# Editing a nanobody against a Hahella DUF3108 protein

The target is a DUF3108 domain-containing protein from Hahella.

Target sequence: MRGHLRALADTLRLPVACSLFFVAASAVTAPSQAYANQELIPTKAEYKASYKKGIPIRGAAVRELKQLKDGSWSYNFDVTSFIVDINERVNFQWVNDYIRPTNYSYERSGWVKDKKATVDFNWDKMSVRNNVENKPWSMTIPEQTLDKLSYQLQLRLDLAKGMTDLVYKVADGGHLKEFVFSVVGEEKLDTRLGKIDCIVVEKVRKPDSDRQTRLWFAKDWNYLLVQMVQIEPDGEKYEIYLEKAKVGDRVIKP

Starting nanobody, numbered sequentially along the chain: QLQLVESGGGLVQPGGSLRLSCEASGFTYSRDLMAWYRQAPGKQRELVAFIISDGRTAYADSVKGRFTISRDNAKNTVYLQMNSLRPEDTAIYYCAKYVKLSRGPIDEYWGKGTPVTVSS

The two are predicted to dock like this:
Amino acid sequence: MRGHLRALADTLRLPVACSLFFVAASAVTAPSQAYANQELIPTKAEYKASYKKGIPIRGAAVRELKQLKDGSWSYNFDVTSFIVDINERVNFQWVNDYIRPTNYSYERSGWVKDKKATVDFNWDKMSVRNNVENKPWSMTIPEQTLDKLSYQLQLRLDLAKGMTDLVYKVADGGHLKEFVFSVVGEEKLDTRLGKIDCIVVEKVRKPDSDRQTRLWFAKDWNYLLVQMVQIEPDGEKYEIYLEKAKVGDRVIKP
Amino acid sequence: QLQLVESGGGLVQPGGSLRLSCEASGFTYSRDLMAWYRQAPGKQRELVAFIISDGRTAYADSVKGRFTISRDNAKNTVYLQMNSLRPEDTAIYYCAKYVKLSRGPIDEYWGKGTPVTVSS
Repeated sequence: MRGHLRALADTLRLPVACSLFFVAASAVTAPSQAYANQELIPTKAEYKASYKKGIPIRGAAVRELKQLKDGSWSYNFDVTSFIVDINERVNFQWVNDYIRPTNYSYERSGWVKDKKATVDFNWDKMSVRNNVENKPWSMTIPEQTLDKLSYQLQLRLDLAKGMTDLVYKVADGGHLKEFVFSVVGEEKLDTRLGKIDCIVVEKVRKPDSDRQTRLWFAKDWNYLLVQMVQIEPDGEKYEIYLEKAKVGDRVIKP
Repeated sequence: QLQLVESGGGLVQPGGSLRLSCEASGFTYSRDLMAWYRQAPGKQRELVAFIISDGRTAYADSVKGRFTISRDNAKNTVYLQMNSLRPEDTAIYYCAKYVKLSRGPIDEYWGKGTPVTVSS
């Protein structure tokens, strides 16, 4: 009985169900000294979110990429609803067209048990220190290891470079996981901001998985995320869809 | 200690109405979430509706538009108005109250349930 409200609140967490695949670290480390680095563009996007599992819950989300005074970067994802708030943040360095995280934090509060998690990266030792609910432990990591938030940004940036082989090593919950995505097509999507030309991406899962995740990225807006839909095995849906955004000095308009 | 007592259940014909009440005795909390659950014979307990102390509500799709949750904070009571009842609404209805102090755990309180039968 105690789990029903928690189950509802846990399902307000926006996505990425874990699937484990083989790690292919070397495919992403190609030398790039002959090319100019991809420029990161400060971006702020506001989304409406919805979840339906017996009870529809609506919320709002904000994703913001900004440069800090020391030249490093911050990326955040903040979800607000009347029963759960989630705050995720990563600080990172942008190195050779790849995110190099320094610290990641997750916080959940509201009508759920509070949860805190951090991942602190030590690249000199090639390790992370995980701390989940005051239970720290450390593990070694390979090059180009990301956290649960920064891989989402790296995916967007890799799509902007025209990459189609999208594999990410992620430090998650004290485990090193592999997330794989594939481009499945293109779509002119009807949105509140007008028709937007999107590249469509799906998370690759084992063949017997009934969970699906689909993402729409705006080709003309530095591959900003426009829509995400996750379908659970029982047919319940999690959705976010873009309400407004600013990419650099450009405001997305109808 | 905090106790929850449901009332208002009974036998009703399809298309009829019932109003369930859940009175909480004991401590009054300024931040709570009150909920109605139901459990049909041989089924898992399911969440029907909830209401937060600030008045915001949510409903299961199976009852939206037919059921209304409300609260009277002065009486420490939550209500479930059930209209257009169907045989599939037959269940034992349980009141639950969730209380969260600042950063502490969520305390959970349950009533004993009130049966609702929708039958012609």

All structures and binding outcomes here are computed predictions, not laboratory measurements.

## Round 1

Swapped into the starting binder, our first parent, R31N and R56Q leave predicted binding about the same. In CDR1, N31 rests against target W111, which arginine only grazed. In CDR2, Q56 still contacts target F82, suggesting that this contact needs no charge. Contacts with target L8 and I83 are lost elsewhere, and neither edit is kept.

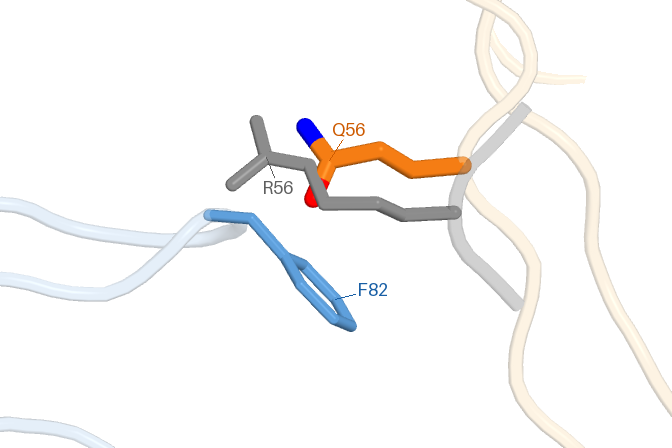
R56Q beside target F82, with the old side chain gray, the new one orange and target residues blue. Throughout, dashed lines are the polar contacts of just the one model drawn; the discussion ignores those that don't recur across predictions.

## Round 2

Applied to this binder, A58M and K100W are predicted to be detrimental. In the parent, CDR3 residue K100 hydrogen-bonds to the backbone of target G110 and V112 and forms a salt bridge with target D114. Tryptophan cannot reproduce that charged network, though enlarging A58 in CDR2 may also matter. The variant has no reliable pose to distinguish these explanations.

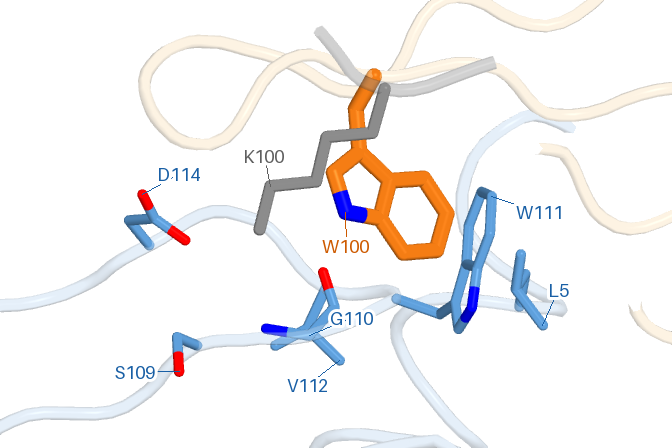
K100W laid onto the parent's pose, near target G110, V112 and D114.

## Round 3

If L33I, T57K and Y98N are tested together, they should come out behind the parent. Binder L33 originally sits against target W111 and binder Y98 against target L5, while T57 skims target F82. The new contacts are uncertain, but reshaping the leucine and removing the aromatic ring could both loosen nonpolar packing.

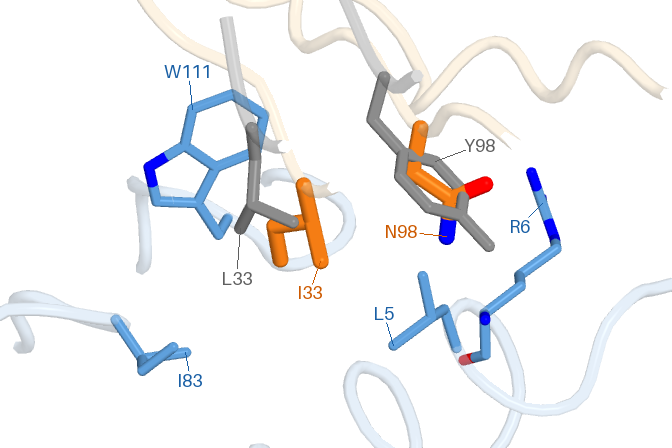
L33I and Y98N with target L5, I83 and W111.

## Round 4

Modelling K100N with E108A places the variant below the parent, without a dependable pose. Asparagine is neutral and probably too short to replace lysine's bonds to the target. Alanine, also in CDR3, removes most of the side chain that lay against target R2. Either loss could contribute.

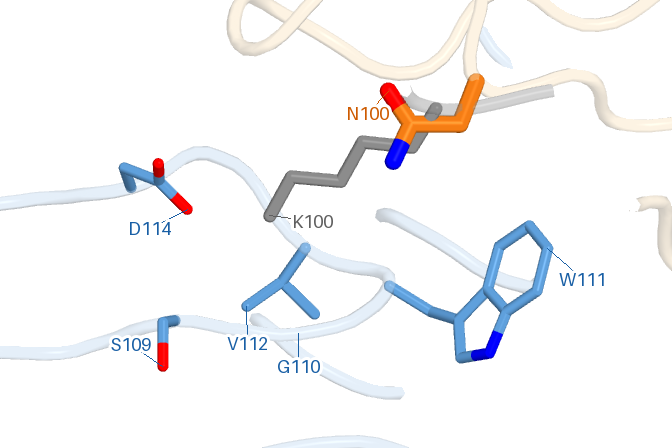
K100N near target G110, V112 and D114.

## Round 5

Predicted affinity for the variant carrying D32A, K100Q and R103G goes down. Binder D32 only brushed target W111, and removing R103 should relieve a like-charge pairing with target K116. The new interface is unresolved, but every variant lacking K100 has now fallen behind, which suggests that its long, positive side chain matters.

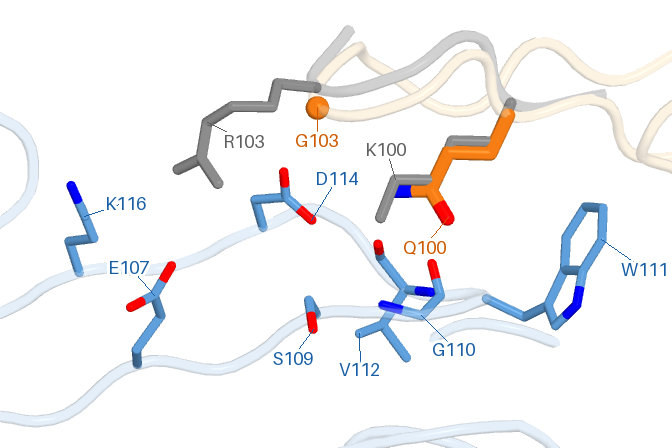
K100Q and R103G laid onto the parent's pose, near target D114 and K116.

## Round 6

Swapped into the parent, S102A and R103S do not appreciably alter computed binding. Binder position 102 has no lasting contact before or after. S103 removes the positive charge near target K116 and lightly meets target D114, while binder I52 loses target I83. These CDR3 positions appear to tolerate small residues, and the parent stays.

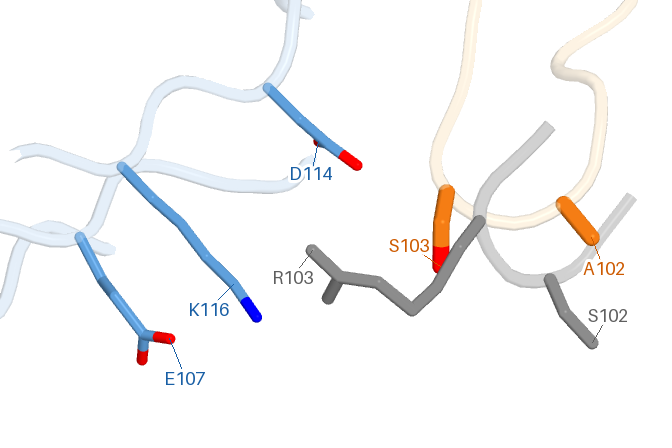
R103S and S102A with target E107, D114 and K116.

## Round 7

Applied together, I52W, T57S and R103E are predicted to harm binding. In the parent's CDR2, I52 nestles among target F82, I83 and W111, where tryptophan may be too bulky. With no trustworthy pose, effects from trimming T57 or reversing the charge at 103 cannot be excluded.

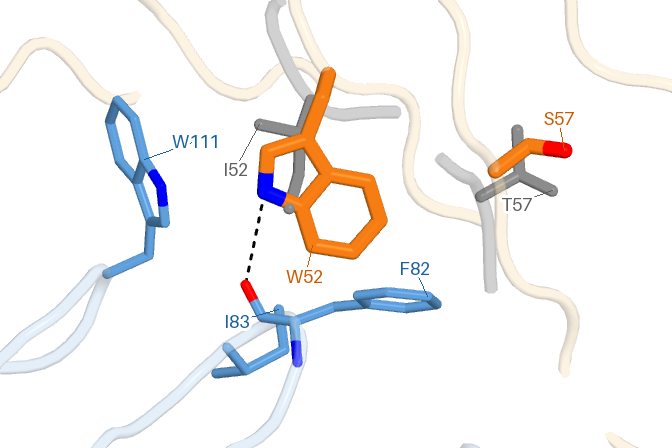
I52W and T57S with target F82, I83 and W111.

## Round 8

A variant with R56S, R103S and E108D is expected to come out behind the parent. Its contacts cannot be assigned. R103S was tolerated in round 6, so suspicion falls on the other edits. Serine may be too short to cover target F82 as arginine and glutamine do, while E108D shortens the acid beside target R2.

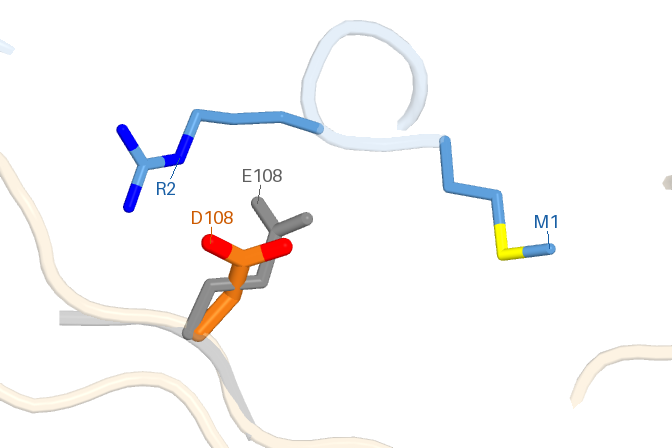
E108D laid onto the parent's pose, beside target M1 and R2.

## Round 9

Modelling D32N, Y59F and E108D places them above the parent. Binder D108 forms a salt bridge with target R2, where glutamate simply rested against it. Like their predecessors, N32 only grazes target W111, and F59 target I55 and P56. Binder I52 loses target I83.

The salt bridge is a plausible source of the gain, although round 8 shows that E108D does not guarantee one. All three edits enter the new parent.

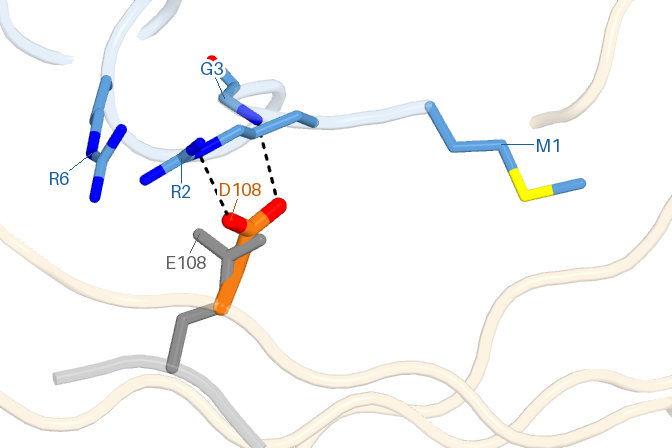
E108D with target M1, R2 and R6.

## Round 10

With R56Q, Y98R and P105N, predicted affinity goes up. In this parent, Y98 hardly reaches target W111. Arginine lies against target L8 and W111 and hydrogen-bonds to the W111 backbone, a role suited to its long stem and polar tip. N105 hydrogen-bonds to target K113, where proline had no stable contact, and Q56 keeps target F82.

The pose also shifts: binder G104 gains a backbone-to-backbone hydrogen bond with target D114, and binder I106 leaves target W111. The added bonds may together explain the gain, and all three edits carry forward.

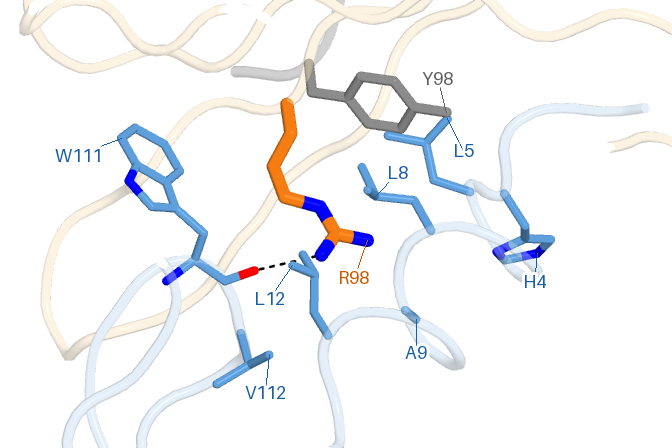
Y98R among target L5, L8 and W111.

## Round 11

Swapped into the parent, N32S and R98Y impair predicted binding. Binder position 32 stays at the fringe of target W111. The restored tyrosine contacts target A7 and L8 but loses arginine's packing and hydrogen bond with W111. Binder I106 regains that tryptophan, apparently without compensating. This supports a role for R98, though N32S is not ruled out.

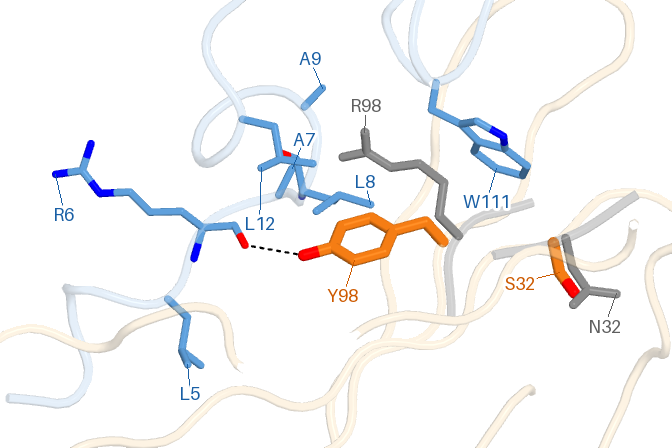
R98Y and N32S with target A7, L8 and W111.

## Round 12

Applied to this binder, F50L and T57S are predicted to be beneficial. In CDR2, L50 meets target I55, F82 and I83 just as phenylalanine did, and position 57 still only skims F82. The contacts do not explain the gain, though leucine may fit this hydrophobic patch more comfortably. Both edits are kept.

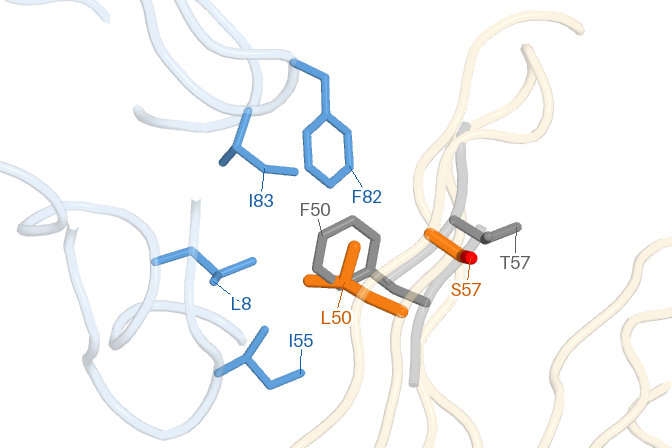
F50L and T57S with target I55, F82 and I83.

## Round 13

L33F with G104P is expected to come out far behind the parent. No reliable pose emerges, but the old contacts suggest two causes. Phenylalanine may crowd target W111 where leucine fitted. Proline restricts the backbone and lacks an amide hydrogen, so it may disrupt the bond between binder G104 and target D114.

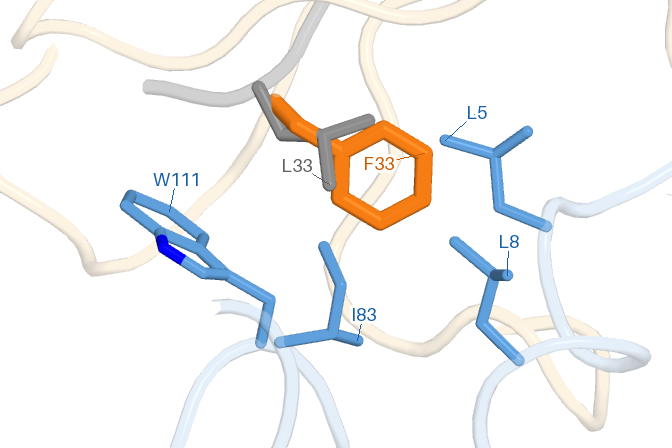
L33F laid onto the parent's pose, near target L8, I83 and W111.

## Round 14

Modelling I52W with D108L places the pair far below the parent, with the new contacts undetermined. Tryptophan may again overfill the space by target F82 and W111. Binder D108 now lies against target L5 in the parent, yet offering that nonpolar neighbor a leucine does not rescue the variant.

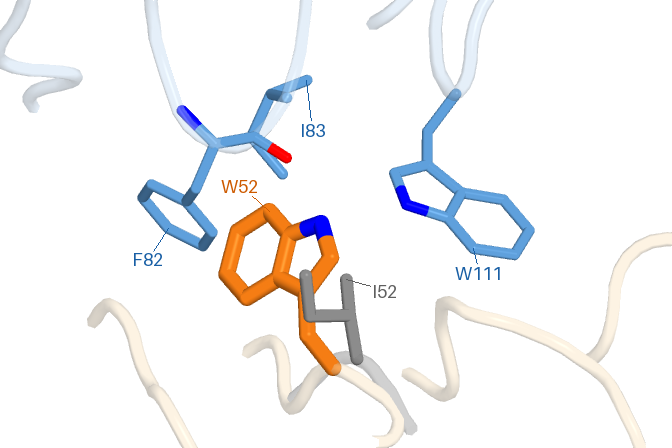
I52W laid onto the parent's pose, near target F82, I83 and W111.

## Round 15

With N32L and D108I, predicted affinity goes down sharply. Both edits make small polar residues hydrophobic, near target W111 and L5 respectively. Without a credible pose the cause is unclear, although this round and the previous one both suggest that binder position 108 disfavors a branched hydrophobe.

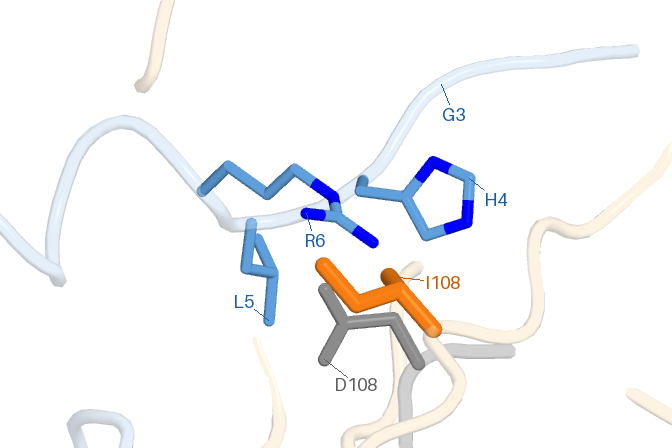
D108I laid onto the parent's pose, near target H4, L5 and R6.

## What the target wants

The best design comes from round 12 and carries D32N, F50L, R56Q, T57S, Y59F, Y98R, P105N and E108D. Its predicted binding is far better than the starting binder's, with moderate confidence in the interface.

Final sequence: QLQLVESGGGLVQPGGSLRLSCEASGFTYSRNLMAWYRQAPGKQRELVALIISDGQSAFADSVKGRFTISRDNAKNTVYLQMNSLRPEDTAIYYCAKRVKLSRGNIDDYWGKGTPVTVSS

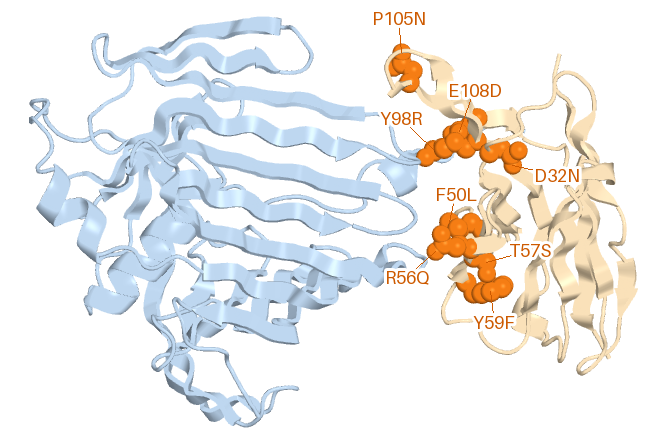
The final complex, with the target pale blue, the binder pale orange and side chains changed from the start as orange spheres.

The predictions favor medium-sized aliphatic residues, binder L33, L47, L50 and I52, against target I55, F82, I83 and W111, with glutamine or arginine at 56 covering F82. In the framework, Y37 and W110 meet the target's N-terminal segment, and D61 pairs with target K52.

In CDR3, they favor long, positive side chains that reach the target backbone: R98 bonds to target L5 and W111, and K100 to target G110 and V112 while pairing with D114. Glycine at 104 and aspartate at 108 complete the preferred pattern.

They argue against large aromatics at 33 and 52, replacing K100, proline at 104, and leucine or isoleucine at 108. Because every round combines edits, each of these preferences remains an inference.